Residue by residue at a protein interface: a 69-residue minibinder and a cold shock domain-containing protein

The target is a cold shock domain-containing protein from Rhodococcus rhodochrous.

Target sequence: MTSRGVVRFWRREDGWGAIDCVQTPGGCWVHFSEVEIDGFRALDPGQEVDFEWQKPTGRVEGFAFMATQVRPVRAEHDR

Starting binder, the first incumbent: RREREEETKQFIRFLERRGFVVENFDEETLNFEVYPEGSDERYTFEPGEDDDLAYKEFFRELRPVIVSR

Co-folded model of the target and the binder:
Amino acid sequence: MTSRGVVRFWRREDGWGAIDCVQTPGGCWVHFSEVEIDGFRALDPGQEVDFEWQKPTGRVEGFAFMATQVRPVRAEHDR
Amino acid sequence: RREREEETKQFIRFLERRGFVVENFDEETLNFEVYPEGSDERYTFEPGEDDDLAYKEFFRELRPVIVSR
Repeated sequence: MTSRGVVRFWRREDGWGAIDCVQTPGGCWVHFSEVEIDGFRALDPGQEVDFEWQKPTGRVEGFAFMATQVRPVRAEHDR
Repeated sequence: RREREEETKQFIRFLERRGFVVENFDEETLNFEVYPEGSDERYTFEPGEDDDLAYKEFFRELRPVIVSR
């Protein structure tokens, strides 16, 4: 199931951050390896993304949700 | 090539900060070995030419270990 969220923060030095989304209360942790963009994989605070997530047993950096398949949002109209 | 090397170093820093030991990093191939400190379970990263998929697959392999720590 794909959700839409907004990047809360991103740590470029070690490549992870968090996404805010109503479907992942408390925030959703994201590693750069799950970011689907060309080139250096990083996100920016305030950036809108589509993503999937899981709720594994346990936490990373205090987050209960882990993002997968994170994609920057494109405009809905053509080009 | 520089983007790939920088991403690998970023991944290494990520792992080291989370209690992994990283060994045998080869700057030409970007290969490295990693294991959780205090464990004899070893994981090998060999990205080859498909480094985007390699990072995703390797992170997903390590994620249960990362979450359990």

All structures and binding effects described here are computed predictions; none has been measured.

The first variant carries lysine in place of Glu7, on the binder's first helix. The substitution is predicted to impair binding severely, and the incumbent stays. Glu7 packs on the target's Phe32 and Phe40, hydrogen-bonds to the backbone of the target's Arg41 and forms a salt bridge with that arginine. The variant has no reliably modelled placement, so its own contacts cannot be read. A likely reason is charge: lysine would set a positive group near Arg41, where the glutamate offered a negative one.

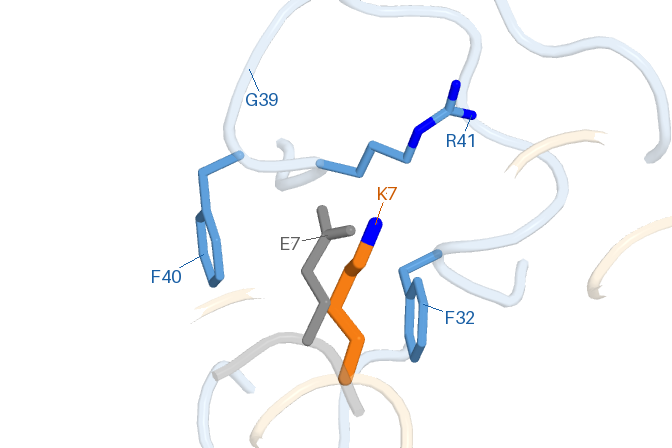
Lysine in place of the binder's Glu7 (old side chain gray, new one orange), with the target's Phe32, Gly39, Phe40 and Arg41 in blue. Dashes in these pictures mark polar contacts in a single prediction; the description keeps to bonds found in a majority of the models.

Next comes leucine in place of Phe59, on the second helix. This variant is predicted to impair binding plainly, so it is set aside. Phe59 packs on the target's Trp29, His31, Ser33 and Glu34, a broad set of neighbors for one side chain. No trustworthy pose is available for the leucine version. Leucine is hydrophobic too, but smaller and not aromatic, and it probably fills this patch less well.

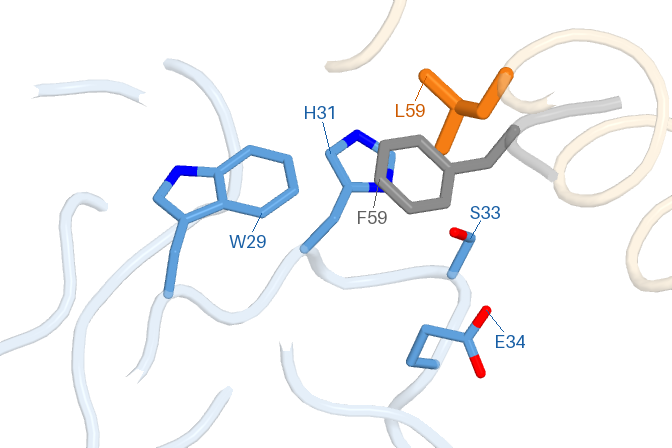
Leucine in place of the binder's Phe59, near the target's Trp29, His31, Ser33 and Glu34.

Phenylalanine in place of Gln10, on the first helix, is also predicted to impair binding plainly, and the starting design remains the incumbent. Gln10 packs on the target's Asp14, Gly15, Phe32 and Phe40 and hydrogen-bonds to the backbone of Gly15. How phenylalanine would sit is not confidently predicted. It is bulkier and cannot replace the hydrogen bond of the glutamine side chain; either difference may account for the loss.

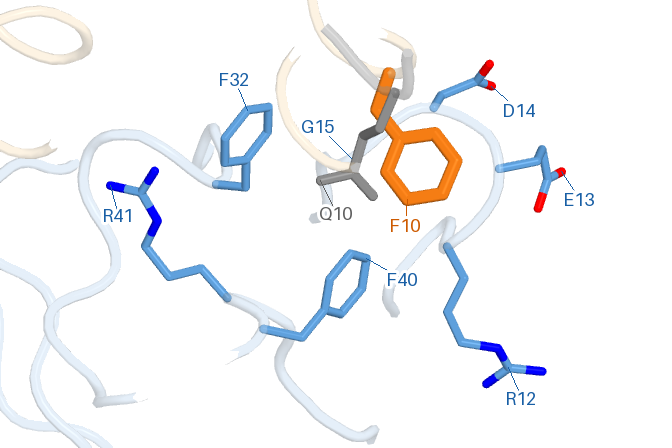
Phenylalanine in place of the binder's Gln10, with the target's Arg12, Glu13, Asp14, Gly15, Phe32, Phe40 and Arg41.

Aspartate in place of Tyr55, on the second helix, is predicted to improve binding plainly, and this variant becomes the incumbent. Tyr55 packs on the target's Phe32 and Arg41. Aspartate gives up the contact with Phe32 but still packs on Arg41 and adds a salt bridge with it. Elsewhere, the binder's Lys56 now packs on the target's Glu34, while Phe59 loses Ser33. The likeliest gain is the pairing of opposite charges at Arg41.

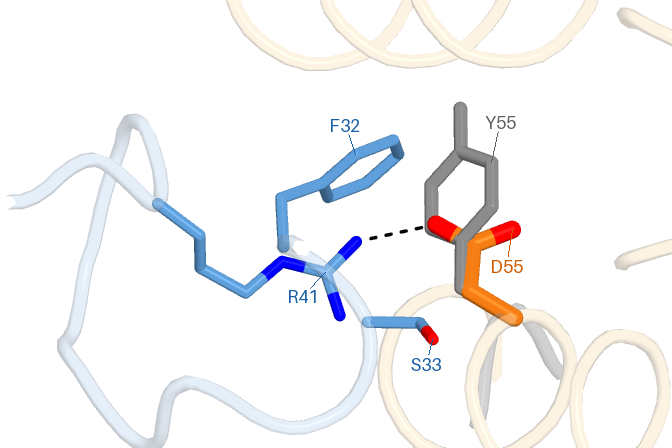
Aspartate in place of the binder's Tyr55, beside the target's Phe32, Ser33 and Arg41.

With Asp55 in place, the next variant has histidine in place of Phe11, on the first helix. It is predicted to impair binding plainly, and the incumbent is kept. Phe11 packs on the target's His31 and Phe32; histidine keeps only Phe32. The binder's Gln10 also loses its packing on Asp14 and Gly15, and Phe59 loses Glu34. Histidine is aromatic but more polar than phenylalanine, which probably suits this contact less.

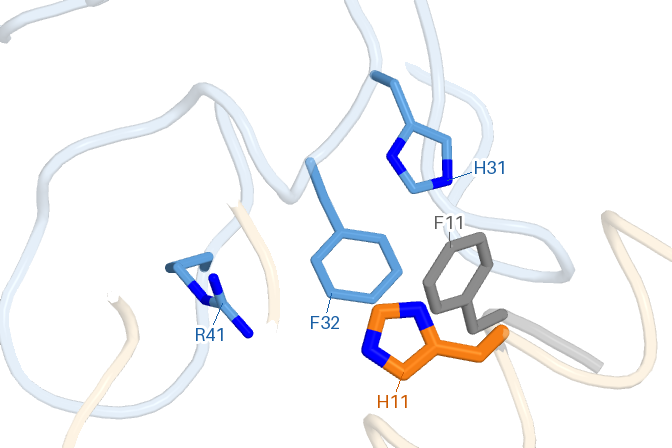
Histidine in place of the binder's Phe11, with the target's His31, Phe32 and Arg41.

Three substitutions then come together: valine in place of Arg17, tyrosine in place of Asp55, and alanine in place of Val67. The variant is predicted to impair binding plainly and is not carried forward. Arg17, on the first helix, has salt bridges with the target's Glu13 and Asp14; valine only grazes Asp14. Tyr55 packs on Phe32 but no longer pairs with Arg41. On the second helix, Ala67 keeps Gly58 and loses Val60. Lost charge pairing is a plausible cause, though the three effects cannot be separated.

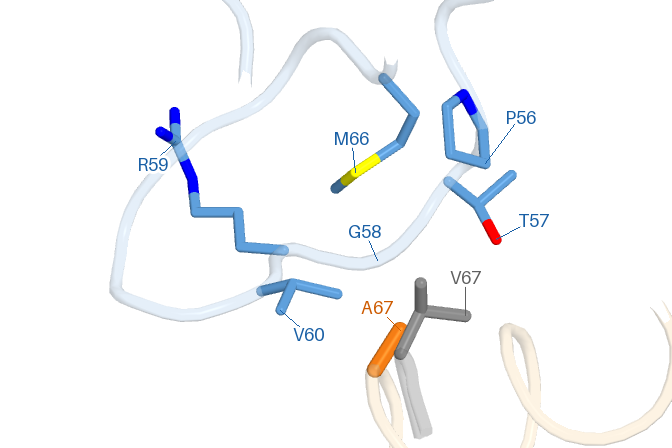
Alanine in place of the binder's Val67, with the target's Pro56, Thr57, Gly58, Arg59, Val60 and Met66.

Position 7 returns with glutamine in place of Glu7. This substitution is predicted to improve binding plainly, and the variant becomes the incumbent, now carrying Gln7 and Asp55. Glutamine still packs on the target's Phe32, Phe40 and Arg41 and keeps the hydrogen bond to the backbone of Arg41; only the salt bridge goes. Around it, Asp55 gains Phe32 and Phe59 gains Met66, while Gln10 loses Phe32 and Phe59 loses Glu34. The contacts do not fully explain the gain. Perhaps the charge at position 7 is dispensable because the binder's Asp52 and Asp55 still pair with Arg41.

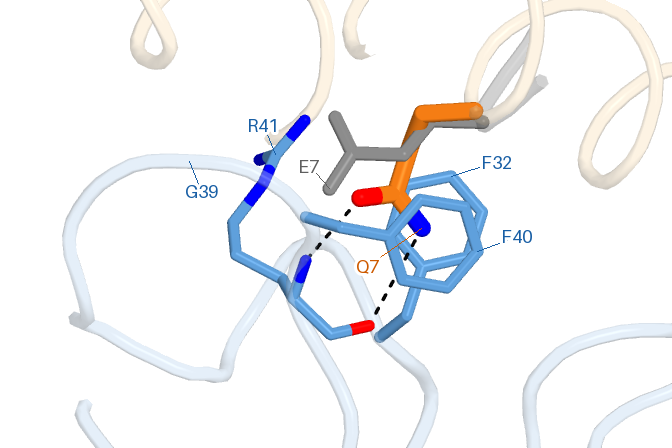
Glutamine in place of the binder's Glu7, facing the target's Phe32, Gly39, Phe40 and Arg41.

Threonine in place of Phe14, on the first helix, is predicted to impair binding severely, leaving the incumbent unchanged. Phe14 packs on the target's Asp14, Trp16, Trp29 and His31, a largely aromatic surface. The threonine variant yields no dependable pose. Threonine is much smaller and partly polar, so it probably cannot cover the same surface.

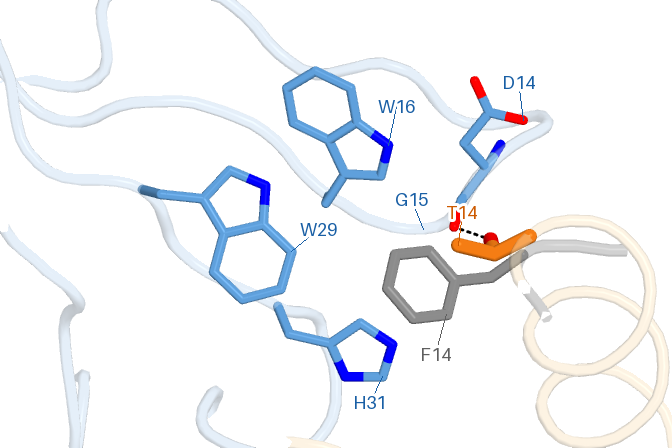
Threonine in place of the binder's Phe14, with the target's Asp14, Gly15, Trp16, Trp29 and His31.

Lysine in place of Arg17 is predicted to leave binding about the same, and the incumbent is retained. Arginine forms salt bridges with the target's Glu13 and Asp14; lysine keeps the one with Asp14 and loses the other. Both residues lie close to the target's Arg11, a like charge. Keeping a positive charge beside Asp14 seems to be enough to hold the prediction steady.

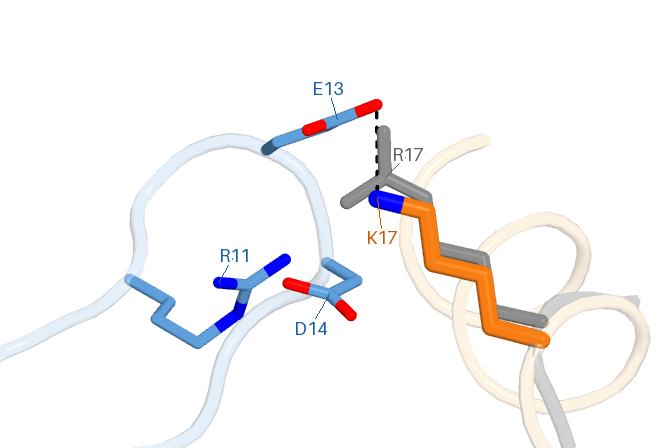
Lysine in place of the binder's Arg17, near the target's Arg11, Glu13 and Asp14.

Aspartate in place of Glu3, near the start of the first helix, is likewise predicted to make little difference, and the incumbent stands. Both side chains only skim the target's Gly39 and Phe40. The charge is the same and the contact slight, so a small change in length probably matters little.

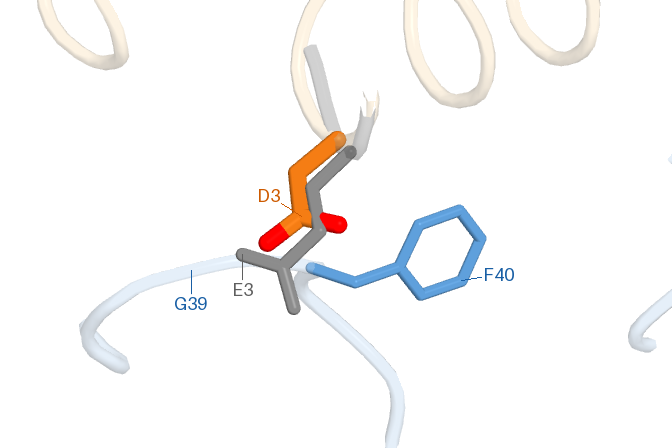
Aspartate in place of the binder's Glu3, with the target's Gly39 and Phe40.

Another triple variant has glutamate in place of Gln7, tyrosine in place of Phe59, and lysine in place of Arg60. It is predicted to impair binding severely and is dropped. Glu7 regains its salt bridge with the target's Arg41, but the binder's Asp52 loses its own. Tyr59 packs on Trp29, His31, Ser33 and Glu34, losing Met66. Lys60, on the second helix, hardly meets Glu34, with which Arg60 forms a salt bridge. These mixed gains and losses do not explain so large a drop, and no single substitution can be blamed.

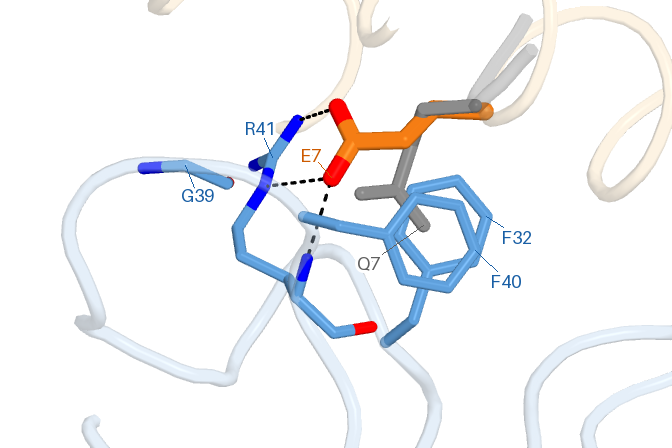
Glutamate in place of the binder's Gln7, with the target's Phe32, Gly39, Phe40 and Arg41.

The following variant combines lysine in place of Arg13, glutamine in place of Asp52, and glutamine in place of Phe59. It is predicted to impair binding severely, and the incumbent remains. Arg13, on the first helix, hydrogen-bonds to the backbone of the target's Glu13. Asp52, on the second, pairs with Arg41, and Phe59 packs on Trp29, His31 and Met66. With no reliable pose for the variant, the shares cannot be divided, but a polar glutamine in the aromatic position 59 is a plausible contributor.

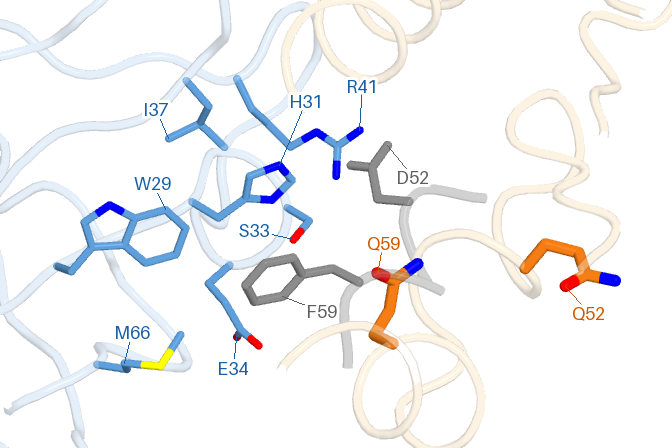
Glutamine in place of the binder's Phe59 and of its Asp52, laid onto the earlier pose, with the target's Trp29, His31, Ser33, Glu34, Ile37, Arg41 and Met66.

Serine in place of Arg17 is predicted to impair binding plainly, so the incumbent keeps its arginine. Serine makes no lasting contact with the target, and both salt bridges, to Glu13 and Asp14, vanish. The binder's Phe14 also loses Asp14, Asp55 loses Phe32, and Phe59 loses Met66. Serine is short and uncharged, so it probably cannot serve this acidic stretch as arginine or lysine can.

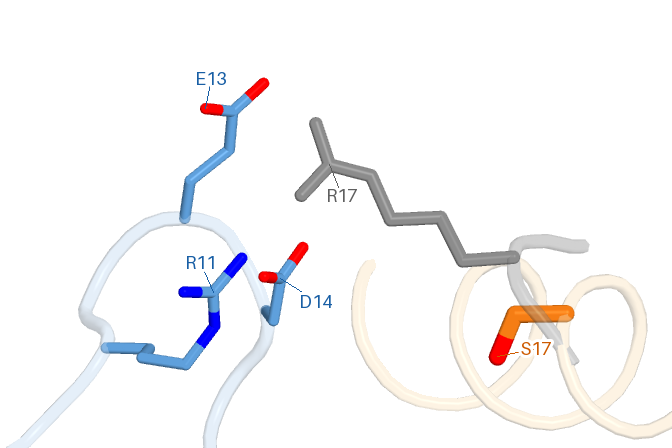
Serine in place of the binder's Arg17, with the target's Arg11, Glu13 and Asp14.

Valine in place of Gln10, alanine in place of Asp52, and leucine in place of Lys56 arrive together. The variant is predicted to improve binding plainly and becomes the incumbent. Val10 packs on the target's Asp14, Phe32 and Phe40, gaining Phe32 but giving up Gly15 and a hydrogen bond to the backbone of Arg12. Ala52 scarcely meets Arg41, and Leu56 keeps its packing on Glu34 without Lys56's salt bridge to Glu36. Phe59 also loses Met66, and the binder's Arg63 loses a hydrogen bond to Gln54. Valine's compact, hydrophobic side chain may suit the two phenylalanines, but the gain belongs to the set.

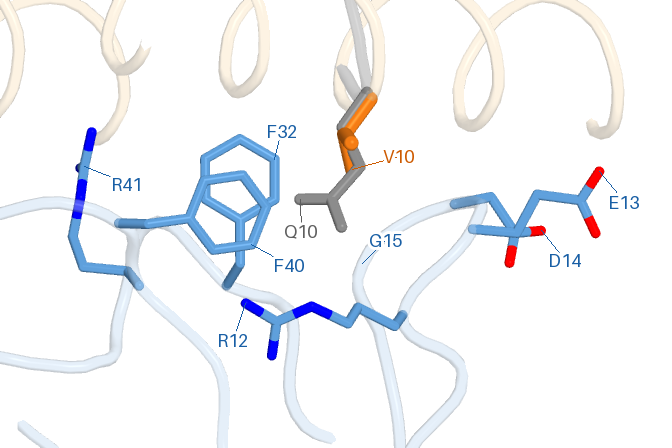
Valine in place of the binder's Gln10, with the target's Arg12, Glu13, Asp14, Gly15, Phe32, Phe40 and Arg41.

Leucine in place of Phe14 is predicted to impair binding severely, and the incumbent is unchanged. Phe14 still packs on the target's Asp14, Trp16, Trp29 and His31; the leucine variant has no pose worth interpreting. Since leucine is hydrophobic, greasiness alone appears insufficient here, and the size or aromatic character of phenylalanine probably matters.

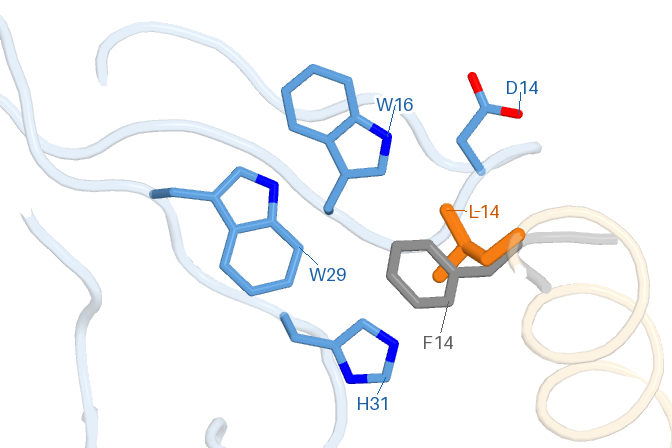
Leucine in place of the binder's Phe14, with the target's Asp14, Trp16, Trp29 and His31.

Leucine in place of Arg13, glutamine in place of Arg18, and glutamine in place of Ile66 form one more joint variant. It is predicted to impair binding severely, and the incumbent holds. Arg13 packs on the target's Glu13 and Asp14 and hydrogen-bonds to the backbone of Glu13; Arg18, also on the first helix, forms a salt bridge with Glu61; Ile66, on the second, packs on Val60. The variant's pose is unreliable. Removing two positive charges near acidic residues may hurt, but the contributions remain entangled.

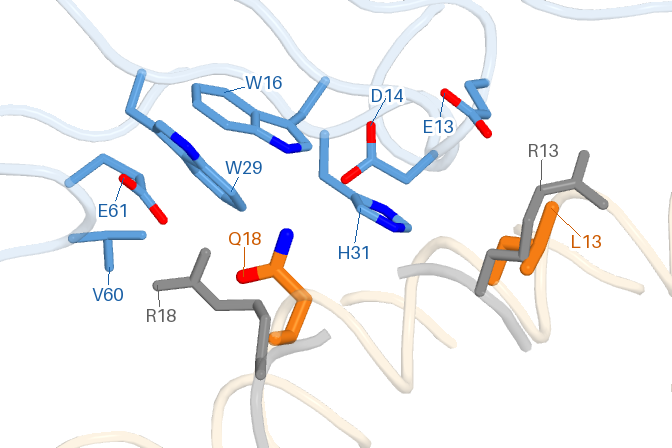
Glutamine in place of the binder's Arg18 and leucine in place of its Arg13, laid onto the earlier pose, with the target's Glu13, Asp14, Trp16, Trp29, His31, Val60 and Glu61.

The best design overall carries Gln7, Val10, Ala52, Asp55 and Leu56, and is predicted to bind far better than the starting design.

Final binder: RREREEQTKVFIRFLERRGFVVENFDEETLNFEVYPEGSDERYTFEPGEDDALADLEFFRELRPVIVSR

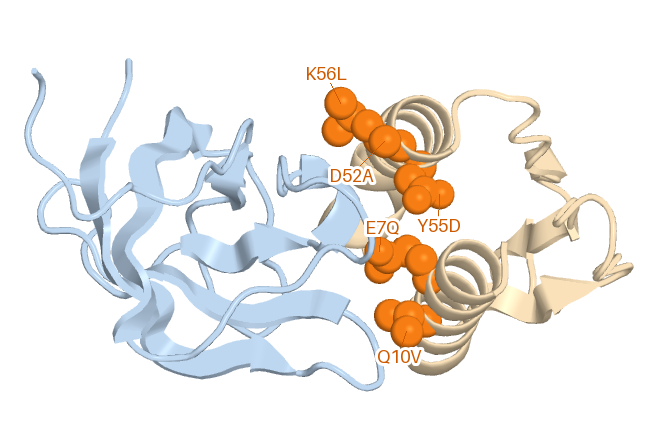
The whole final complex, target pale blue and binder pale orange, with the side chains that differ from the starting design as orange spheres.

Taken together, the predictions favor a binder that lays aromatic side chains on the target's Trp16, Trp29, His31 and Phe32. Position 14 wants phenylalanine: both threonine and leucine are predicted to cost a great deal. Phenylalanine is also favored at 11 over histidine, and at 59 over leucine; tyrosine and glutamine at 59 appear only in losing combinations. Position 17 wants a long, positive side chain facing Glu13 and Asp14, with arginine and lysine about equal and serine worse. Around Arg41, aspartate at 55 is favored over tyrosine, and glutamine at 7 over glutamate, while lysine at 7 is to be avoided. Position 10 disfavors bulky phenylalanine; valine there looks promising, but was tried only alongside alanine at 52 and leucine at 56. Position 3 tolerates either acid. Arginine at 13, 18 and 60, and the hydrophobic residues at 66 and 67, are sensible to keep, though their separate worth is untested. Above all, the predictions advise against shrinking the central aromatics, stripping positive charge from the side facing Glu13 and Asp14, or adding it beside Arg41.